Client: What chemical problem does this site pose for a binder?

Consultant: The target is an alpha/beta hydrolase from Actinomycetota, possibly one domain of a larger protein. The site mixes greasy phenylalanine and leucine side chains with an exposed loop, glutamines and charged groups. A binder has to cover the nonpolar parts while satisfying the polar groups it takes away from water.

Client: Here is the target sequence: MRSLQSPTIVLVHGEFAESASWNGVIDLLAAAGQRTVAAANPLRGLAADAGAVGDLVRSIEGPIVLVGHGYGGAVITGVVADDVTGLVFVAGYAPDAGESCFTLAQQFPGSTLGEHLDAVLRADETTDLSLVQAHFHAEFAADLPEREVTRLATTQRPITREALLEPAGPRPLWKAVPSRFLIAGNDRLLPATAQRFMAERACARRVLERPTASHAAPVSEPVATAELILEAARHG

And here is the starting minibinder: MTEEEIKEKEKEFEEMLDKEIKEGVKSAKKFMKILGLDEDFNEEDKLERFQKVNAKRLEKYKKKLEKLAKE

Predicted starting complex, target first:
């Protein structure tokens, strides 16, 4: 069933990113007349992050389309809200109950995620993980020009080790809400085979693969990303 | 596409998948180490899991090439 109301698009960034990674997508959605909010994803723990996004979603009147990049996909999977009518995963995790981003990243070959991380132990005994900036281009954003990558690497937000290890809750939203997936075919952090597996398991209404896209697909593939979001806004 | 061309493409794909497995096992070990889980790492189990994933991908690729050769 297609919603006759125009939903609000809520964009949820992932690990090693922040909301400006959506800038190209935001420009396209604004040009199409879509109300859009970019959520500040804390990246501290999966249930807590889903709670924070859920608070934002529940404060917005009308239908919601949730869009998750990378770990942000796991976050939107855990949101509890009545008005979510569509999900869009962009190079994103879509865990089933009890799965973590760690276990999903470990099931499929092709990830180099663990090779170039900096770890910082915090006073509260959580561990912040960041991508080493010198390797950010190759690992996160290989399909972007080098000049654009310095800003992304510099402004990345760390994710806790704990968030990556935390199992998803018992009712993944993609079991109840239609979903669409953008597959980043050259993603070195979350392998394309993992993305395809999750899209198939979710019975996605559309799977759009960009064969050369890196994990930075929201930045490098804003047109394809916006296309999926606009479809979700019209049809769920 | 000739039978020789099909076999060459299949061999190239299989070699790519084998390289992916070797790199993936190394990366998985490093990831588990930085997460403090390296005592739980079993290289043989990881290798077997990745081989099963890639065997299915290879079979799919072979069927795709057979279909294209008939078109």
């Amino acid at each position: 069933m297609r919603s006759l109301q125009s939903p609000t698009i809520v964009l949820v960034h992932g690990e090693f990113a922040e909301s400006a990674s959506w800038n190209g997508v935001i420009d396209l959605l604004a040009a199409a007349g879509q109300r859009t909010v970019a959520a500040a994803n804390p990246l501290r723990g999966l249930a807590a992050d889903a709670g924070a996004v859920g608070d934002l979603v529940r404060s917005i009147e009308g239908p919601i389309v949730l869009v998750g990049h990378g770990y942000g996909g796991a976050v939107i999977t855990g949101v509890v809200a009545d008005d979510v009518t569509g999900l869009v995963f962009v190079a994103g995790y879509a865990p089933d109950a009890g799965e973590s981003c760690f276990t999903l990243a470990q099931q499929f070959p092709g990830s180099t995620l663990g090779e170039h991380l900096d770890a910082v132990l915090r006073a509260d005994e959580t561990t912040d993980l960041s991508l080493v900036q010198a390797h950010f281009h190759a690992e996160f954003a290989a399909d972007l020009p080098e000049r654009e990558v310095t800003r992304l690497a510099t402004t990345q937000r760390p994710i806790t080790r704990e968030a990556l290890l935390e199992p998803a809750g018992p009712r993944p939203l993609w079991k109840a809400v239609p979903s669409r997936f953008l597959i980043a075919g050259n993603d070195r952090l979350l392998p394309a085979t993992a993305q395809r597996f999750m899209a198939e398991r979710a019975c996605a209404r559309r799977v759009l693969e960009r064969p050369t896209a890196s994990h930075a697909a929201p930045v490098s593939e804003p047109v394809a990303t916006a296309e999926l979001i606009l479809e979700a806004a019209r049809h769920g | 596409m000739t039978e020789e061309e099909i076999k060459e493409k299949e061999k190239e794909f299989e070699e790519m998948l084998d390289k992916e497995i070797k790199e993936g096992v190394k990366s998985a070990k490093k990831f588990m180490k930085i997460l403090g889980l390296d005592e739980d790492f079993n290289e043989e189990d990881k290798l077997e899991r990745f081989q099963k994933v890639n065997a299915k991908r290879l079979e799919k690729y072979k069927k795709k090439l057979e279909k294209l050769a008939k078109e």

What kind of evidence do we have?

Consultant: Every structure and binding outcome here is computed, and nothing is measured. Each design is compared with the parent sequence, meaning the best one so far. Mutations always refer to the binder, which meets the target through two helices and the loop between them.

Client: What happens with E20M and R49I?

Consultant: Predicted affinity decreases sharply. In the parent sequence, E20 on the first helix lies against target P109 and G110, and R49 on the second rests on target Q107. Both mutations replace a charge with a hydrocarbon-like side chain, but the design has no reliable pose, so I cannot describe new contacts or separate their effects.

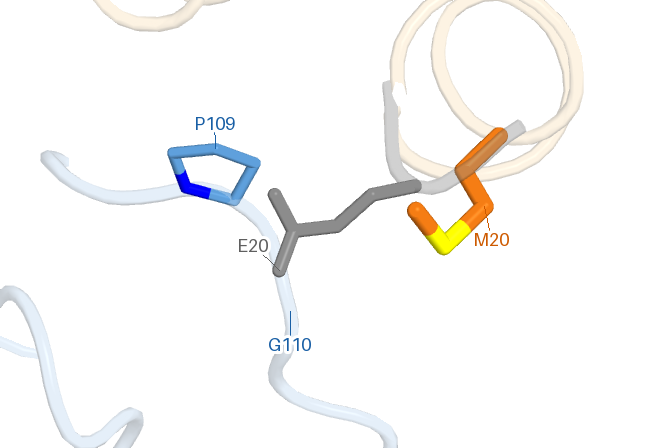
E20M, laid onto the earlier design's pose, near target P109 and G110, with the old side chain gray, the new one orange and target residues blue. Only one of the repeated predictions is pictured each time, with dashes for its possible hydrogen bonds; the discussion ignores those that don't recur across predictions.

Client: How about E20Q with F31H?

Consultant: That pair comes out far behind in the prediction, again without a trustworthy pose. E20Q removes a charge while keeping the shape. F31, on the first helix, normally sits among target F102, L113, G114, L117 and L164. A smaller, more polar histidine plausibly suits that greasy patch less well, though either mutation could be responsible.

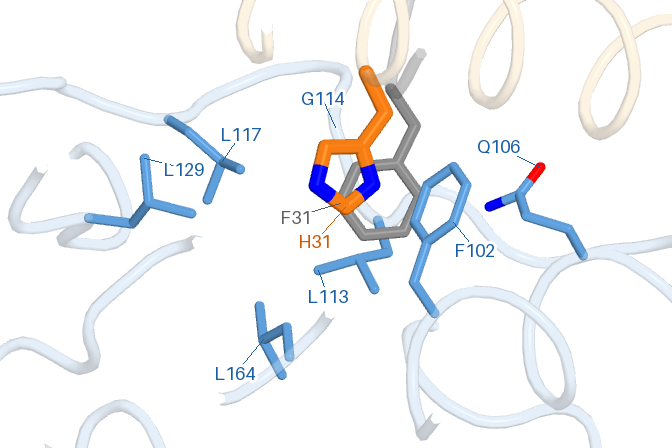
F31H among target F102, L113, G114, L117 and L164.

Client: And E20F with I34Y?

Consultant: They are expected to reduce affinity greatly. I34, late in the first helix, normally meets target L117 and A119. Both new side chains are bulky rings, but the binder's placement is too uncertain to show whether either one crowds the target.

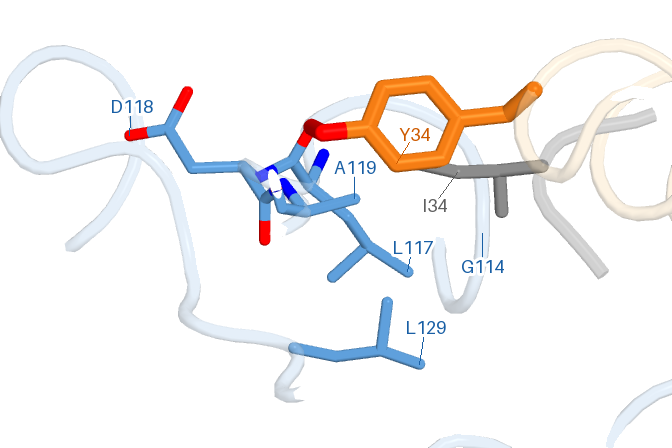
I34Y beside target L117, A119 and L129.

Client: What does L35Y do alone?

Consultant: It is computed to be strongly unfavorable. L35, near the end of the first helix, nestles against target F102 and R161, and its backbone hydrogen-bonds to R161. No dependable pose emerges with tyrosine. I infer that its longer, rigid, hydroxyl-tipped side chain fits poorly where leucine sits.

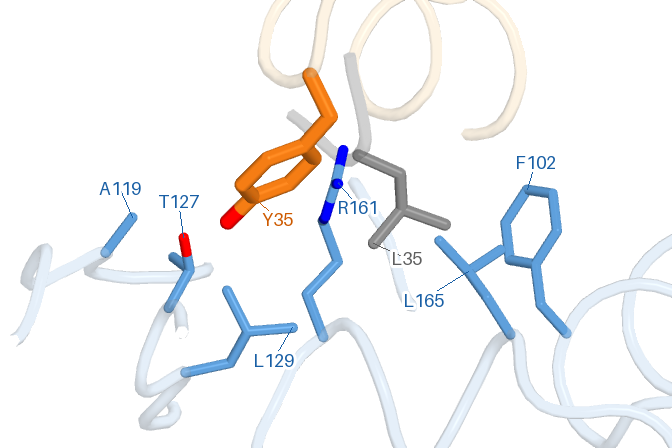
L35Y near target F102, L129, R161 and L165.

Client: What about F50Y and N54Q?

Consultant: Predicted affinity increases, and this design becomes the parent sequence. Both positions are on the second helix. Y50 keeps the phenylalanine's packing along target Q106 through P109 and adds a hydrogen bond to the Q106 backbone. The longer Q54 settles against target P109, which N54 only grazes. Binder E20 loses its packing, but the added bond and reach may outweigh that. Neither mutation can take the credit alone.

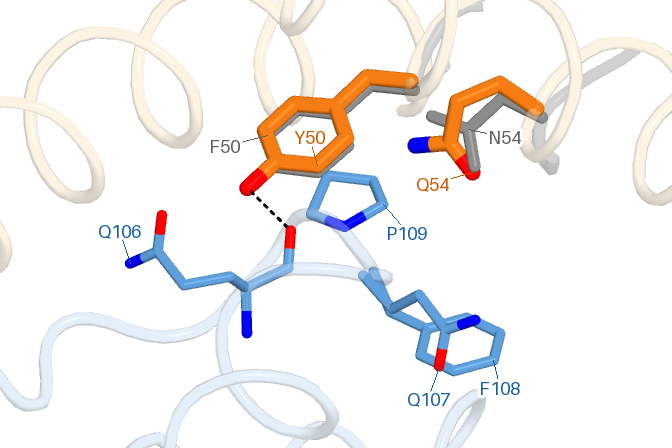
F50Y and N54Q along target Q106, Q107, F108 and P109.

Client: How do A28S and I34F fare?

Consultant: Predicted affinity is essentially unchanged, so neither is kept. On the first helix, S28 hydrogen-bonds to target Q106, which alanine hardly reaches. F34 stays on target L117 and exchanges A119 for L129. Meanwhile, binder K46 loses a hydrogen bond to Q106 and Y50 loses packing there, so gains and losses may cancel.

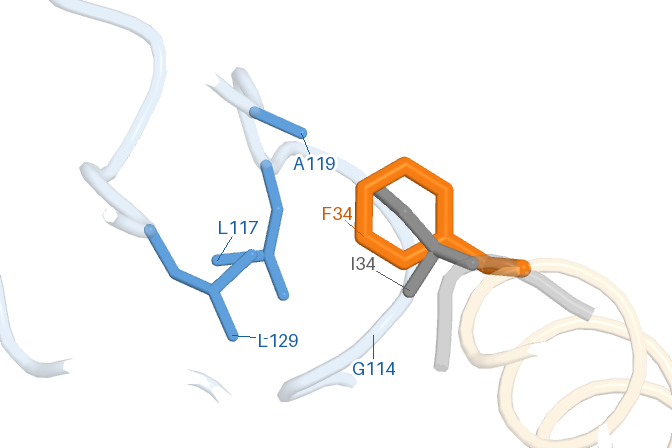
I34F near target L117, A119 and L129.

Client: What is the effect of M32N?

Consultant: It is expected to enhance affinity, and it joins the parent sequence. M32, on the first helix, leans on target F102 and Q106. Asparagine keeps the F102 contact and hydrogen-bonds to Q106, probably a good match because amides can both donate and accept. Binder E20, E23 and K26 also gain packing, although S27 lets go of target E115 and K46 loses a bond to Q106.

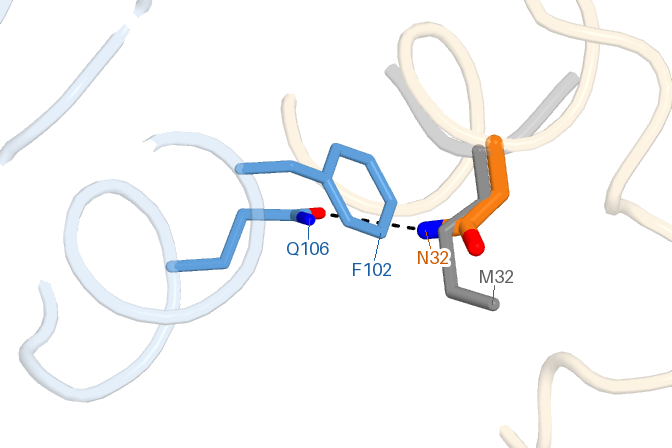
M32N beside target F102 and Q106.

Client: And I21P?

Consultant: Predicted affinity falls steeply. Both residues merely brush target P109, so direct contact explains little. Proline lacks the backbone NH needed for helical hydrogen bonding and may distort the first helix. That would fit the packing lost by binder E20, E23 and K26.

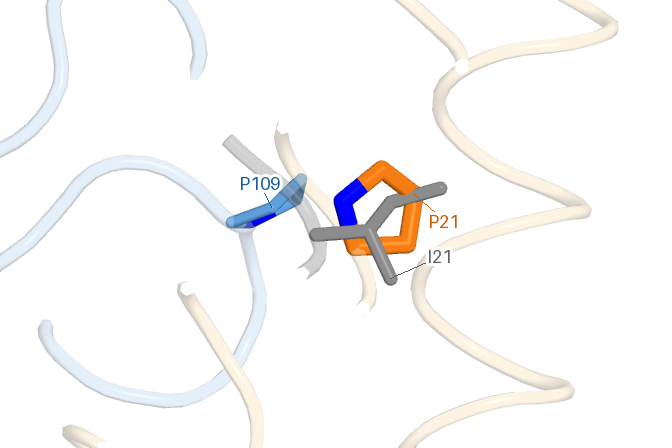
I21P near target P109.

Client: What do E23R and G24N do together?

Consultant: They come out behind in the prediction. E23, on the first helix, touches target T112 and forms a salt bridge with target R188. Arginine keeps T112 and pairs with target E115 and E139, but brings positive charge close to R188, while binder K26 loses its own bridge to E115. N24 packs against the target loop and bonds to the G110 and S111 backbone, where glycine has little contact. The new bonds may not repay the disturbed charge pairing.

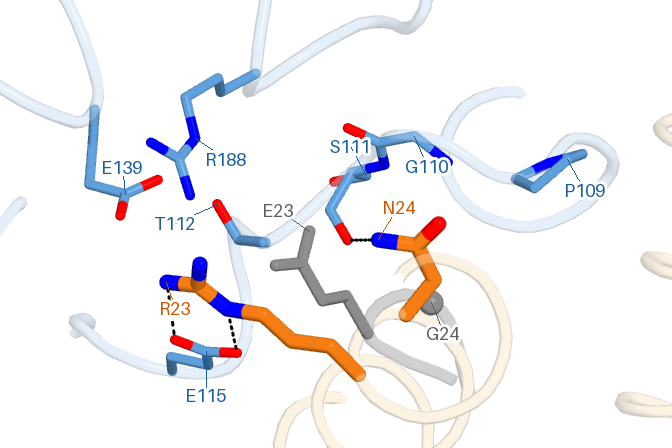
E23R and G24N near target G110, S111, T112, E115, E139 and R188.

Client: How does R57K do?

Consultant: It is computed to be highly unfavorable. R57, on the second helix, rests against target T193, close to the like charge of target R196. Lysine stays positive but scarcely reaches T193, and binder E23 loses packing while K26 loses its salt bridge. Weaker contact with T193 may contribute, though the contacts do not fully explain so large a drop.

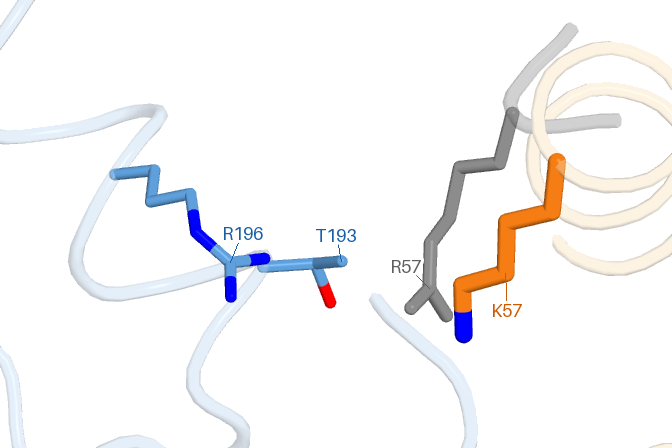
R57K near target T193 and R196.

Client: What about K30A with R57N?

Consultant: This design comes out ahead in the prediction, and both mutations enter the parent sequence. N57 hydrogen-bonds to target T193 and removes the positive charge near R196, which plausibly helps. On the first helix, A30 still touches target E115 but gives up the lysine's salt bridge. Since they arrive together, I cannot say whether K30A helps or is simply tolerated.

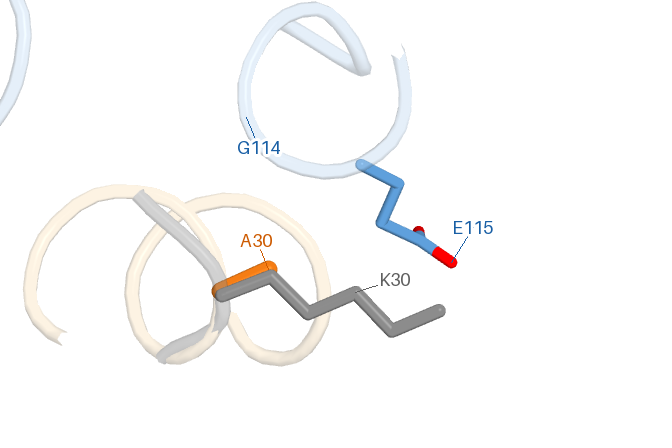
K30A beside target G114 and E115.

Client: And G24P with L35S?

Consultant: A large decrease in affinity is predicted. P24 gains packing on target P109 and G110, but puts a proline inside the first helix. S35 keeps target F102 and picks up L165, yet loses leucine's contacts with L129 and R161, including the backbone bond, which shifts to binder I34. Helix strain, reduced nonpolar coverage or both could be the cause.

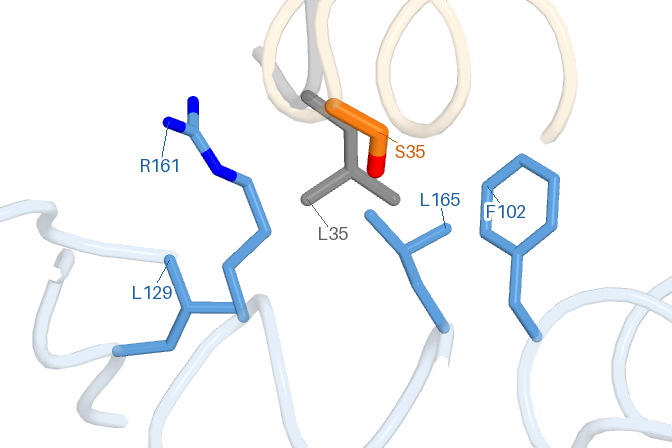
L35S near target F102, L129, R161 and L165.

Client: What happens with L35E and L37I?

Consultant: The pair is expected to reduce affinity substantially. E35 keeps the backbone bond to target R161, adds a salt bridge to it and touches L165, but loses L129. In the binder's loop, I37 holds target F102 while losing leucine's contact with L165. A carboxylate among greasy residues may cost more in lost hydration than its salt bridge returns, though L37I could share the blame.

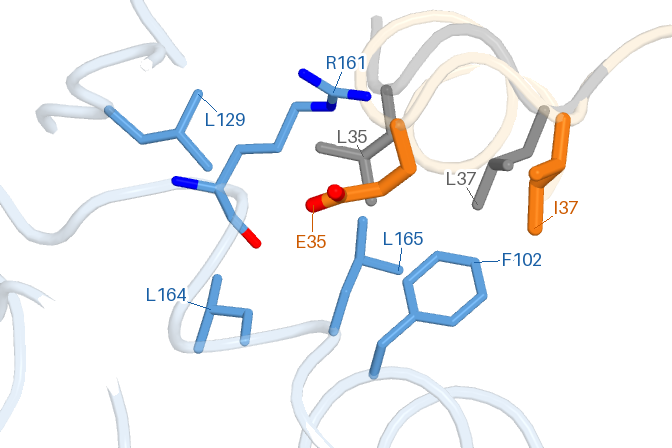
L35E and L37I among target F102, L129, R161, L164 and L165.

Client: How about E23H and V53A?

Consultant: They finish far behind in the prediction. H23 gives up the packing on target T112 and the salt bridge to R188, only skimming S111 and E115. On the second helix, alanine seems too short to maintain valine's contact with target P109. Binder K26, R49 and N57 also lose polar interactions, suggesting that both helices loosen.

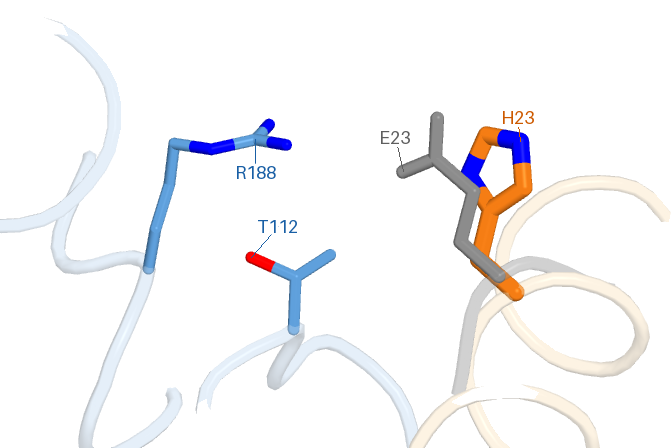
E23H near target T112 and R188.

Client: What do you get for F31H with N57H?

Consultant: Predicted affinity decreases. H31 remains against target F102, G114 and L117 but loses L113. H57 touches target T193 without asparagine's hydrogen bond. Both losses could matter, and the result agrees with the earlier F31H design, although neither isolates that mutation.

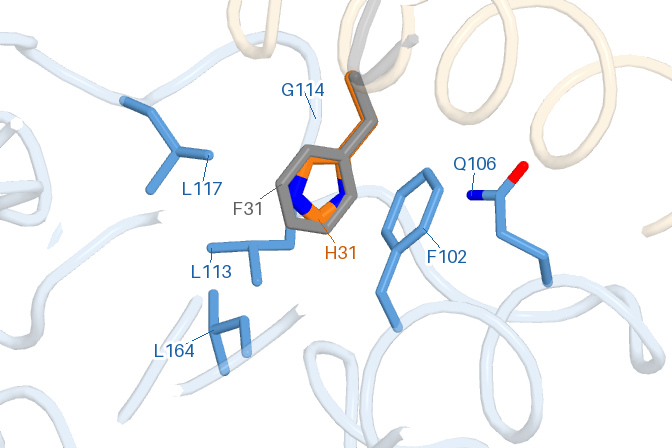
F31H among target F102, L113, G114 and L117.

Client: And E20K?

Consultant: It is computed to be unfavorable. Lysine lies against target G110 just as glutamate does, so the local contact offers no explanation. Elsewhere, binder E23 loses its bridge to target R188 and N57 its bond to T193. Reversing the charge may subtly shift the binder.

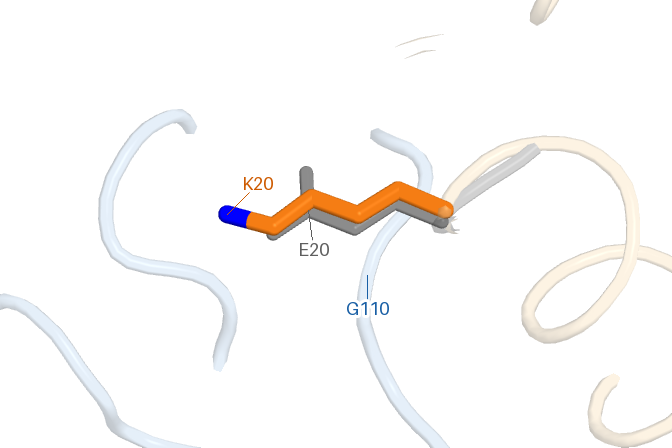
E20K beside target G110.

Client: Which design is best overall?

Consultant: The one carrying K30A, M32N, F50Y, N54Q and R57N. It comes out far ahead of the start in the prediction, with a confidently modelled interface. Its sequence is: MTEEEIKEKEKEFEEMLDKEIKEGVKSAKAFNKILGLDEDFNEEDKLERYQKVQAKNLEKYKKKLEKLAKE

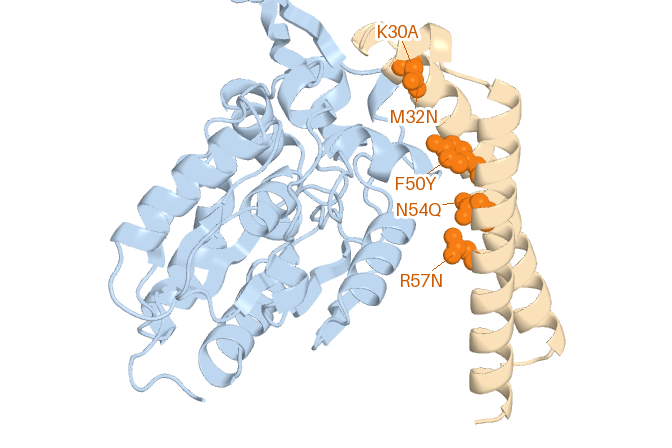
The final complex, with the target pale blue, the binder pale orange and side chains that differ from the start as orange spheres.

Client: So what does this target want from a binder?

Consultant: The predictions favor a nonpolar core of binder F31, I34, L35 and L37 over the patch around target F102, L117, L129 and L165. Leucine is preferred at 35, while 34 seems able to take phenylalanine, at least alongside A28S.

Around that core, they favor neutral hydrogen-bonding side chains: binder N32 to target Q106, Y50 to the Q106 backbone, S27 to the backbone around S111, and N57 to T193. Binder V53 and Q54 cover target P109, while K46 and R49 bond to the target backbone nearby. Binder E23 pairs with target R188, and K26 with target E115.

The predictions argue against proline within the first helix, histidine at 31, lysine at 57, and tyrosine, serine or glutamate at 35. They also favor keeping E20 and E23, since every design replacing either falls behind. Many of these warnings rest on paired mutations, so the firmest are those seen alone: E20K, I21P, L35Y and R57K.